Researcher: The target is Stage VI sporulation protein F from Paenibacillaceae, possibly a single domain of it: MRYVEYGISPELVQAVKERLKDPGLREQVKAMLQGVTKEHLQHPAAIRQLIASVSYVIDIAIDEQQTASITQFVLDQKIDPNNMFHLIKLWGMFR

The starting binder is this nanobody, numbered sequentially along its chain: QVQLQESGGGLVQPGGSLRLSCAASGRTFSDYNMSWFRQAPGKEREFVAVAAAFLRLTFYADSVQGRFTVSRDDAKNTVYLQMNSLKPEDTAVYYCAISDDAADIADVLYWGQGTQVTVSS

In silico complex, binder last:
């Protein structure tokens, strides 16, 4: 399933990718995601909090409509953060 | 035209170190996974390490965890493999690989020509 079908903005995706070219921001986001569990990624409130935290660190505003779209996308992917190849594959979907 | 060129292979004593480099040309690969595979005589090509596009996360095969370090320099379009505490079982041809979705061997888009690493006393 394509992320645009969830209503996630391609412009937002590109903006995030551009910010994450900065090694310092990558390290901050990586540290923020440390300890995220599979259970966190099955709860909308936890996902929304993660989105807000990342939004703050990379200094990109993410409105409620985009937050809701991203939340539903994440829920549907049934992410297992202990499977690192799964995470690599997930990121490739935003190409 | 995309080309991957490995370098840095050679003969080394057990316990020694080597640093492999793989320079990519023809396009920018900053949004791609850059990985290393190896193939010993009589064996299938196996995954060694990946420097992922996503957050520049790194992964290693269990057999090299703690001894090898993968890194990348996006400005030079290059991936490196620092190999420490080398063992005879590390003897193989090492291949650079680029993929866009995953780092599995089936997902590799481009392969290098390979560089020989030989670890012997």
């Amino acid at each position: 399933m394509r992320y645009v079908e969830y209503g996630i903005s391609p412009e937002l995706v590109q903006a995030v990718k551009e910010r994450l070219k900065d090694p310092g921001l990558r390290e901050q986001v990586k540290a923020m995601l440390q300890g995220v569990t599979k259970e966190h990624l099955q709860h909308p409130a936890a996902i929304r909090q993660l989105i807000a935290s990342v939004s703050y660190v990379i200094d990109i505003a993410i409105d409620e409509q985009q937050t809701a779209s991203i939340t539903q996308f994440v829920l549907d992917q049934k992410i297992d953060p202990n499977n690192m190849f799964h995470l690599i594959k997930l990121w490739g979907m935003f190409r | 035209q995309v080309q991957l060129q490995e370098s840095g292979g050679g003969l080394v004593q057990p316990g020694g170190s080597l640093r492999l480099s793989c320079a990519a040309s023809g396009r920018t690969f900053s949004d791609y996974n850059m990985s290393w595979f190896r193939q010993a005589p009589g064996k299938e090509r196996e995954f060694v390490a990946v420097a992922a596009a996503f957050l520049r996360l790194t992964f290693y095969a269990d057999s090299v965890q703690g001894r090898f370090t993968v890194s990348r320099d996006d400005a030079k379009n290059t991936v490196y493999l620092q190999m420490n505490s080398l063992k005879p079982e590390d003897t193989a041809v090492y291949y650079c690989a680029i993929s866009d979705d995953a780092a599995d061997i089936a997902d590799v888009l481009y392969w290098g020509q390979g560089t020989q690493v030989t670890v012997s006393s």

Where does it sit?

Modeller: The structures and binding changes here are computed, and none has been measured. The site is mostly helical. The binder's CDR2 lies against the target's Leu20, Arg26, Val29 and Lys30, and its nonpolar Met84, Ile88 and Trp91. CDR1 and CDR3 meet the target's loop residue Arg95, and CDR3 also reaches Phe85 and Lys89. Each trial is compared with the parent, the best design so far.

Researcher: What does Leu55His do in CDR2?

Modeller: Predicted affinity is far lower, so the parent stays. The binder's Leu55 nestles against the target's Leu20, Val29 and Arg26, whereas the histidine variant has no reliable placement. A flat, polar ring probably suits this greasy patch poorly.

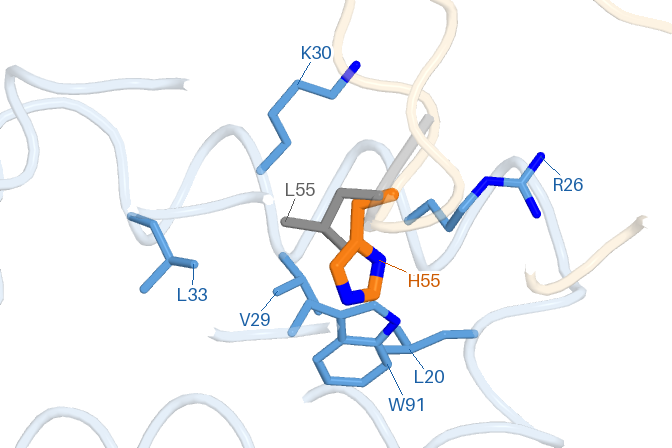
Leu55His, laid onto the parent's pose near the target's Leu20, Arg26 and Val29, with the old side chain gray, the new one orange and target residues blue. In every panel, a dashed line is a polar contact in that particular model; a bond that most other predictions lack is treated as absent in the text.

Researcher: And Phe59Met, further along CDR2?

Modeller: Computed binding is about the same, and Phe59 stays. The phenylalanine rests on the target's Met84 and Ile88, while methionine touches Met84 and Phe85. Trading one nonpolar neighbour for another seems to be an even exchange.

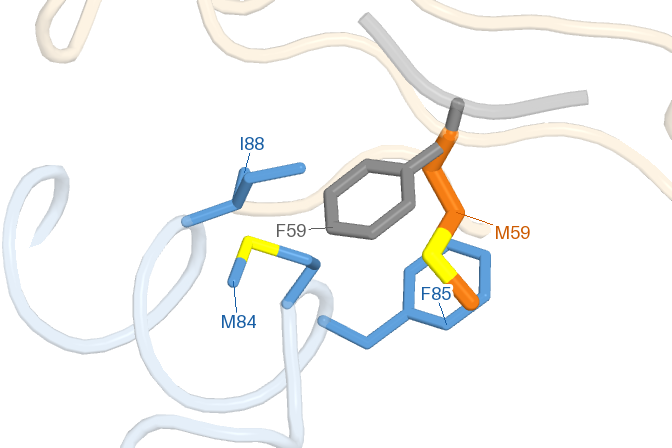
Phe59Met with the target's Met84, Phe85 and Ile88.

Researcher: What about Ala53Ser together with Leu55Phe, both in CDR2?

Modeller: The pair comes out far behind in the prediction and is dropped. In the parent, Ala53 only grazes the target's Trp91, and Leu55 occupies the patch by Leu20 and Val29. The variant cannot be placed with confidence. Phenylalanine may be too bulky there, but the serine could also contribute.

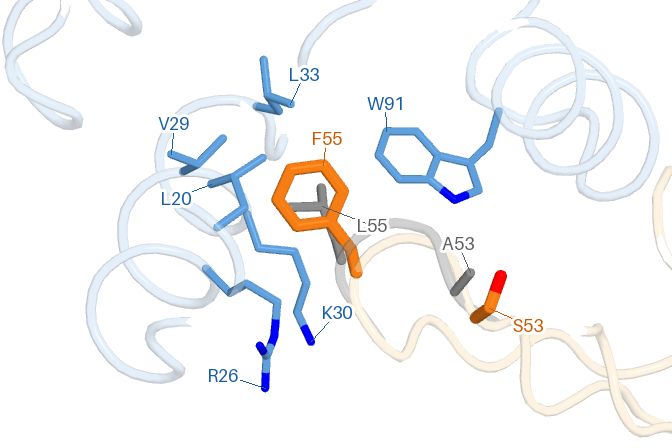
Leu55Phe and Ala53Ser with the target's Leu20, Arg26, Val29 and Trp91.

Researcher: How does Ser30Asp in CDR1 fare alongside Leu57Arg in CDR2?

Modeller: Predicted affinity increases, and both mutations enter the parent. Binder position 30 makes no steady contact as either serine or aspartate. Arg57 lies along the target's Lys30 as leucine did, presumably using the nonpolar stem of its side chain. Nearby in CDR1, Asp31 gains a hydrogen bond to the target's Trp91. The contacts at the mutated positions don't explain the gain, and neither mutation can be credited alone.

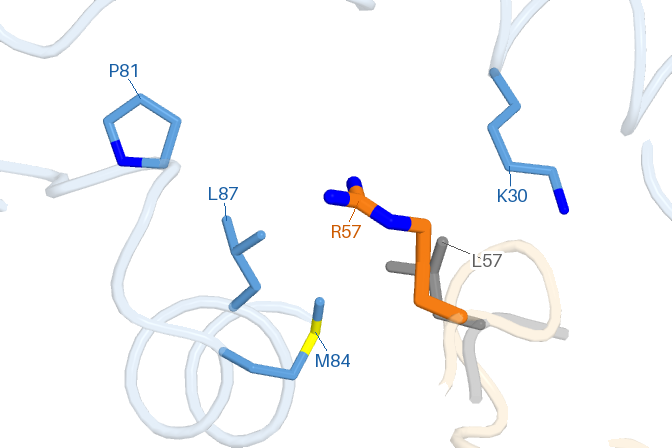
Leu57Arg with the target's Lys30, Pro81, Met84 and Leu87.

Researcher: What happens with Arg56Asn in CDR2?

Modeller: Computed binding goes down sharply, and Arg56 is retained. It lies against the target's Arg26, putting two positive charges close together, so removing one might look helpful. Yet the asparagine variant has no dependable pose. Arginines can stack against each other, and that packing may outweigh the repulsion.

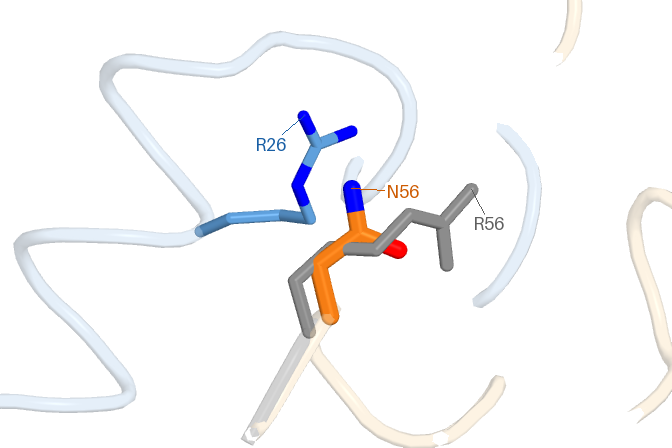
Arg56Asn with the target's Arg26.

Researcher: And Asp31Arg in CDR1?

Modeller: Predicted affinity is much lower, so the parent is unchanged. The binder's Asp31 forms salt bridges with the target's Lys17 and Arg95, a hydrogen bond to Trp91 and a backbone hydrogen bond to Arg95. With arginine, the pose is uncertain. Reversing the charge probably turns attraction into repulsion.

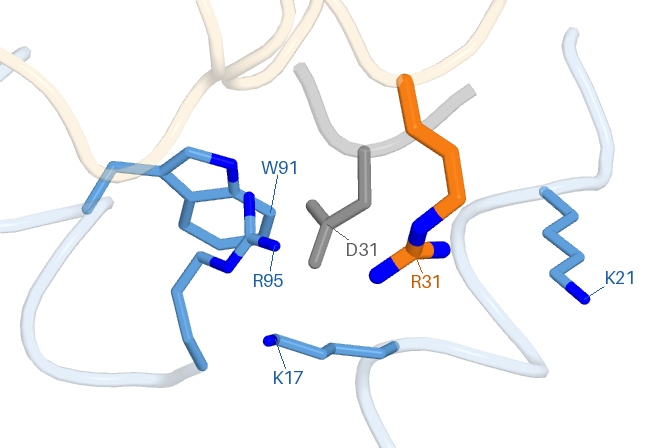
Asp31Arg with the target's Lys17, Lys21, Trp91 and Arg95.

Researcher: What does Asn33Leu do in the same loop?

Modeller: It comes out far behind in the prediction and is discarded. The binder's Asn33 just brushes the target's Ile88, and the leucine variant yields no trustworthy pose. So light a contact doesn't explain the loss. The asparagine may help hold the binder's own loops in shape.

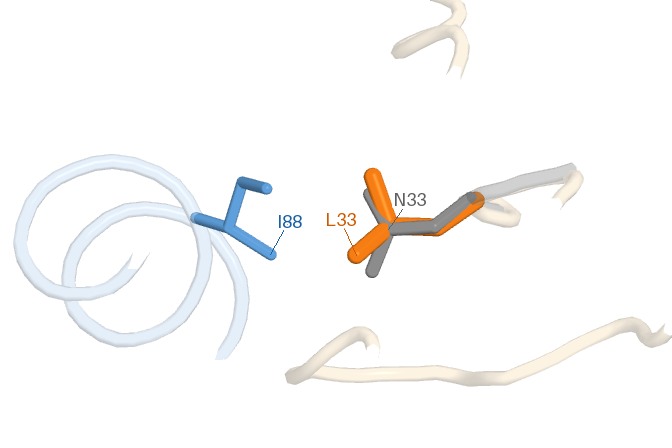
Asn33Leu, laid onto the parent's pose beside the target's Ile88.

Researcher: How about Phe59Leu in CDR2?

Modeller: Computed binding goes up, making this the parent. Phe59 by now touches just the target's Met84, whereas leucine meets Phe85 and Ile88. Elsewhere, the binder's Phe54 gains contact with Met84, Asp31 with Lys17, and Asp101 with Lys89. Since methionine made no difference earlier, leucine's compact, branched shape may be what lets the surfaces settle together.

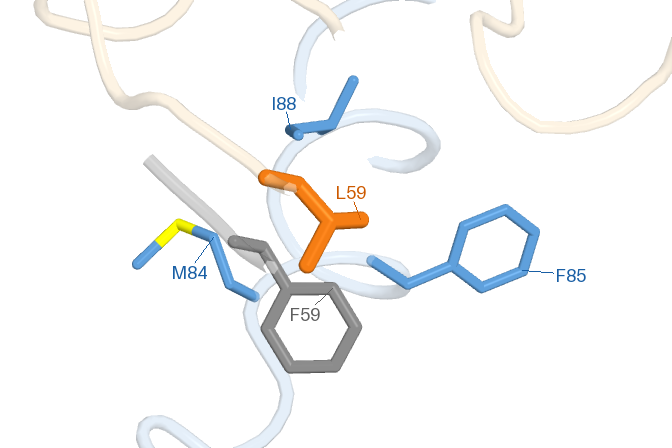
Phe59Leu with the target's Met84, Phe85 and Ile88.

Researcher: What comes of Asp31Ser in CDR1?

Modeller: Predicted affinity decreases, and Asp31 stays. Serine keeps only a faint contact with the target's Arg95, losing the salt bridges to Lys17 and Arg95 and the backbone hydrogen bond. A neutral residue costs less here than a positive one did, which suggests that the negative charge matters.

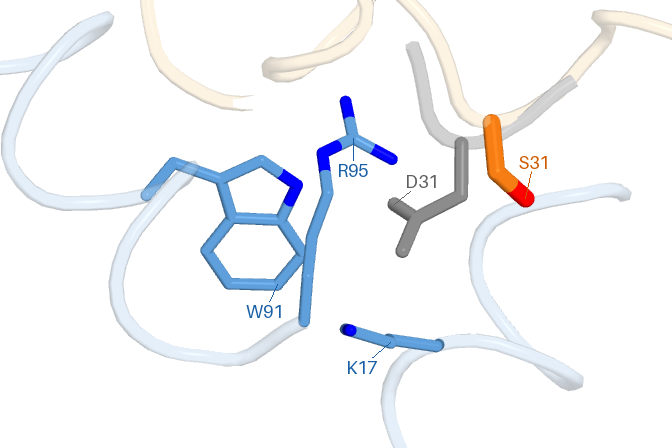
Asp31Ser with the target's Lys17, Trp91 and Arg95.

Researcher: And its neighbour, with Tyr32His?

Modeller: The prediction is essentially unchanged, so the parent keeps Tyr32. The tyrosine now only skims the target's Arg95, while histidine sits more firmly against it. However, the binder's Asp101 loses contact with the target's Lys89, and the two effects may cancel.

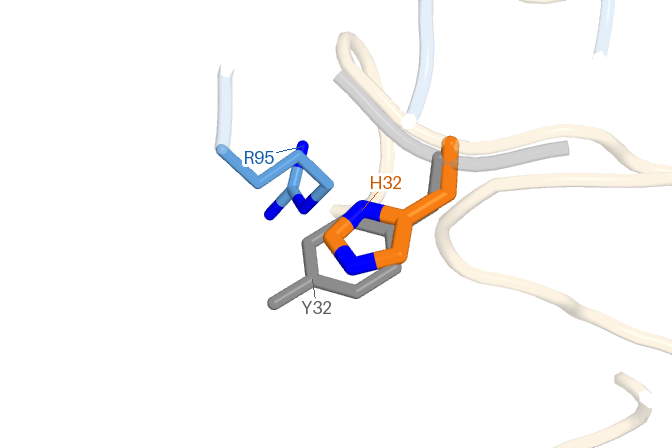
Tyr32His with the target's Arg95.

Researcher: What does Asp100Glu do in CDR3?

Modeller: Predicted affinity holds level, and Asp100 remains. Both acids lie against the target's Arg95 and form a salt bridge with it. The long, flexible arginine can apparently accommodate either length.

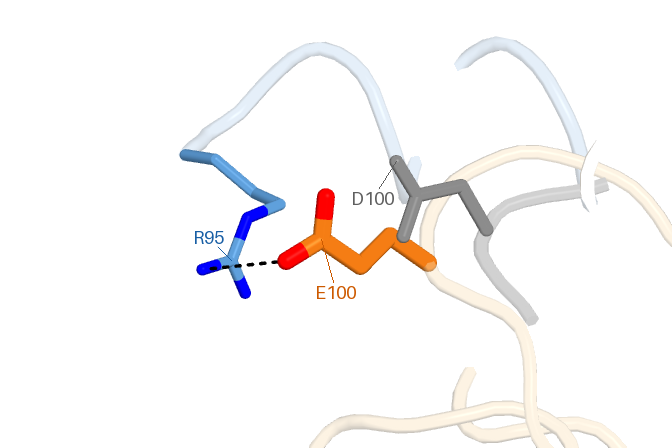
Asp100Glu with the target's Arg95.

Researcher: How does Ala103Pro fare, also in CDR3?

Modeller: It comes out ahead in the prediction and is carried forward. Proline rests on the target's Phe85, as alanine did, and the binder's adjacent Ala102 gains contacts with Phe85 and Lys89. Proline sits well against aromatic rings and restricts the backbone, so it may steady the loop against this helix.

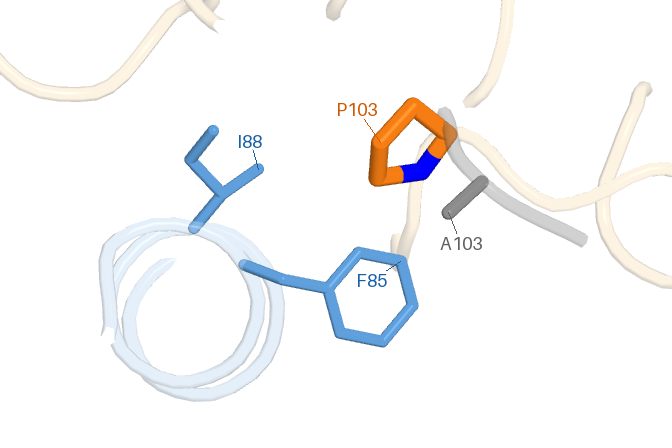
Ala103Pro with the target's Phe85 and Ile88.

Researcher: What about Ala52Tyr in CDR2 with Asp101Met in CDR3?

Modeller: Computed binding goes down steeply, and neither is kept. In the parent, Ala52 sits against the target's Ile88, while Asp101 makes glancing contact with Ile88, Lys89 and Gly92. The variant's position on the target is unclear. Tyrosine may not fit where a methyl group already reaches the target, though the two mutations can't be separated.

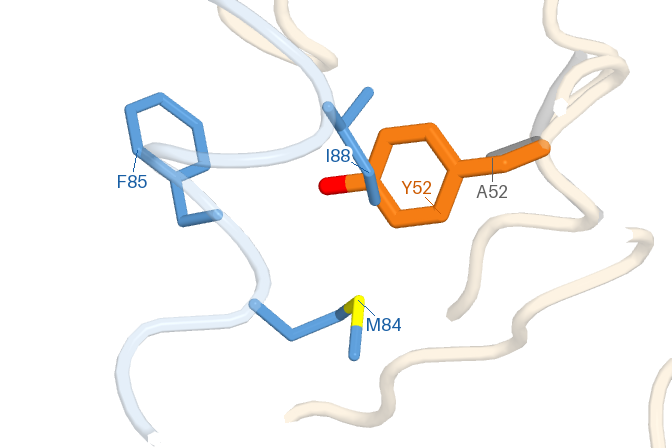
Ala52Tyr, laid onto the parent's pose near the target's Met84, Phe85 and Ile88.

Researcher: And Leu55Ile in CDR2?

Modeller: Predicted affinity is far lower, so Leu55 stays. Leucine touches the target's Leu20, Arg26, Val29 and Lys30, but its isomer gives no convincing pose. Isoleucine is similarly greasy and branches closer to the backbone. Taken with the earlier substitutions here, this suggests a patch that is particular about shape.

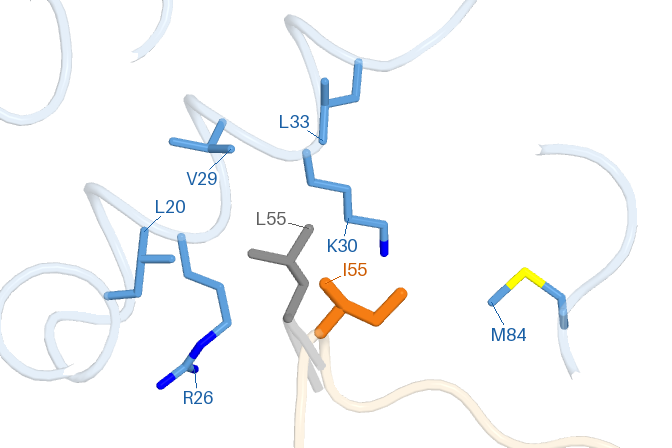
Leu55Ile with the target's Leu20, Arg26, Val29 and Lys30.

Researcher: What happens with Asp101Gly in CDR3?

Modeller: Predicted affinity is higher, and the glycine joins the parent. Like the aspartate, it only grazes the target's Ile88 and Lys89, and the light touch on Gly92 disappears. The larger shifts are elsewhere. The binder's framework Phe47 gains contact with Phe85, and Leu55 gains a backbone hydrogen bond to Lys30. Asp31 now lies against Arg95 but loses its salt bridge there and its hydrogen bond to Trp91, while Asp100 loses its packing with Arg95. Glycine may let the binder reseat slightly, though such mixed changes don't clearly explain the gain.

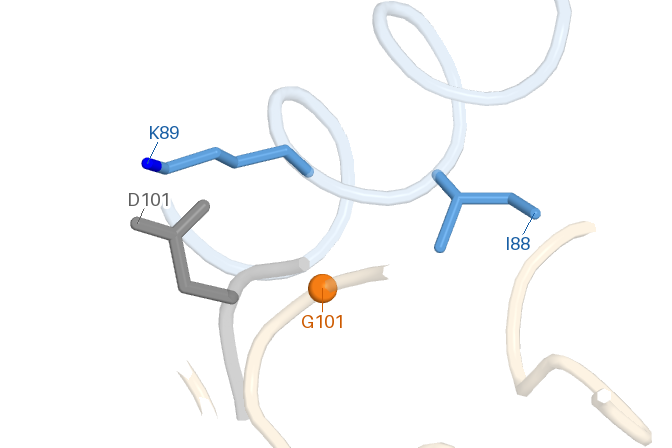
Asp101Gly, with the earlier binder laid onto the new pose near the target's Ile88 and Lys89.

Researcher: How does Asp31Gln in CDR1 do with Ala53Tyr in CDR2?

Modeller: Together they come out far behind in the prediction and are set aside. The parent's Asp31 has a salt bridge to the target's Lys17 and contacts Arg95, while Ala53 lies at the edge of Trp91. No reliable pose emerges for the variant. Losing the charge would fit the earlier results at position 31, but the tyrosine might also crowd Trp91.

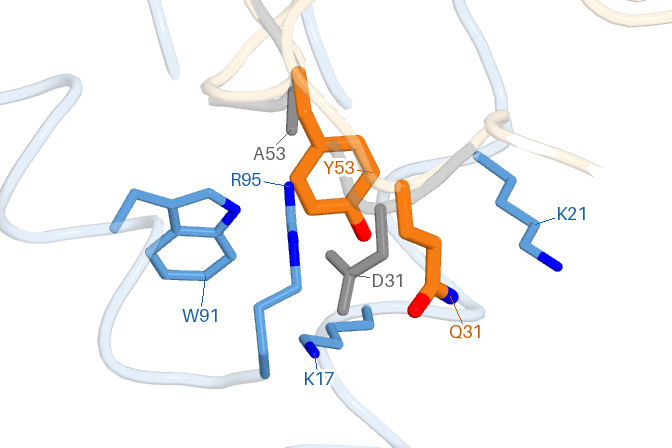
Asp31Gln and Ala53Tyr with the target's Lys17, Lys21, Trp91 and Arg95.

Researcher: What does Phe54Ile do in CDR2?

Modeller: Computed binding goes down, and the parent keeps Phe54. Its ring spans the target's Met84, Leu87 and Trp91. Isoleucine still reaches Leu87 and Trp91 but exchanges Met84 for Ile88. A broad aromatic face probably fills this hollow better than a smaller aliphatic group.

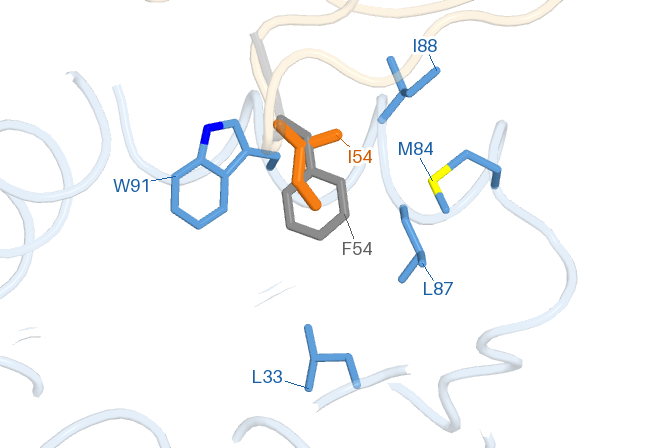
Phe54Ile with the target's Met84, Leu87, Ile88 and Trp91.

Researcher: And Asn33Phe in CDR1?

Modeller: Predicted affinity decreases greatly, so the binder retains Asn33. Its contact with the target's Ile88 is marginal, yet the phenylalanine variant cannot be positioned with any certainty. As with leucine, the contacts give no explanation. Both replacements are larger and nonpolar, so either size or polarity could matter.

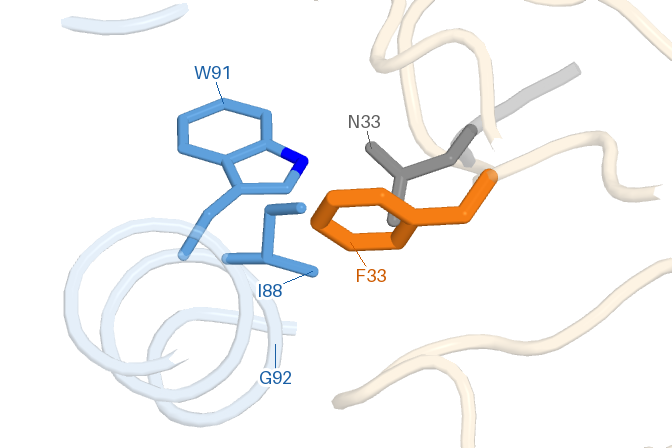
Asn33Phe with the target's Ile88, Trp91 and Gly92.

Researcher: Which design is best overall?

Modeller: The one carrying Ser30Asp, Leu57Arg, Phe59Leu, Asp101Gly and Ala103Pro. Its predicted affinity is far higher than the starting binder's, and its interface is modelled with confidence. Its sequence is: QVQLQESGGGLVQPGGSLRLSCAASGRTFDDYNMSWFRQAPGKEREFVAVAAAFLRRTLYADSVQGRFTVSRDDAKNTVYLQMNSLKPEDTAVYYCAISDGAPDIADVLYWGQGTQVTVSS

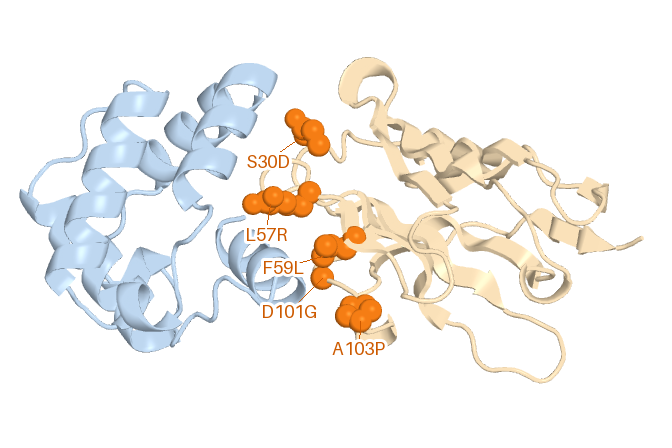
The final complex, with the target pale blue, the binder pale orange and side chains that differ from the start as orange spheres.

Researcher: So what does this target want from a binder?

Modeller: The predictions favor closely fitted nonpolar side chains, with acids facing the target's basic edge. In CDR2, that means leucine at 55 against the target's Leu20, Arg26, Val29 and Lys30, an aromatic ring at 54 against Met84, Leu87 and Trp91, and leucine at 59 against Met84, Phe85 and Ile88. Arginine is favored at 56 despite the nearby Arg26, and is accommodated at 57 beside Lys30. The binder's Phe47, Ala102 and Pro103 cover the target's Phe85, with glycine preferred to aspartate at 101.

For charge, the binder's Asp31 pairs with the target's Lys17, Asp107 with Lys89, and Asp100 with Arg95, where glutamate serves about as well. Position 32 accepts tyrosine or histidine.

The predictions argue against removing or reversing the charge at binder position 31, reshaping Leu55, shortening Arg56 to asparagine, or putting larger nonpolar residues at 33. Bulky residues at 52 and 53 also look risky, though those appear only in paired mutations.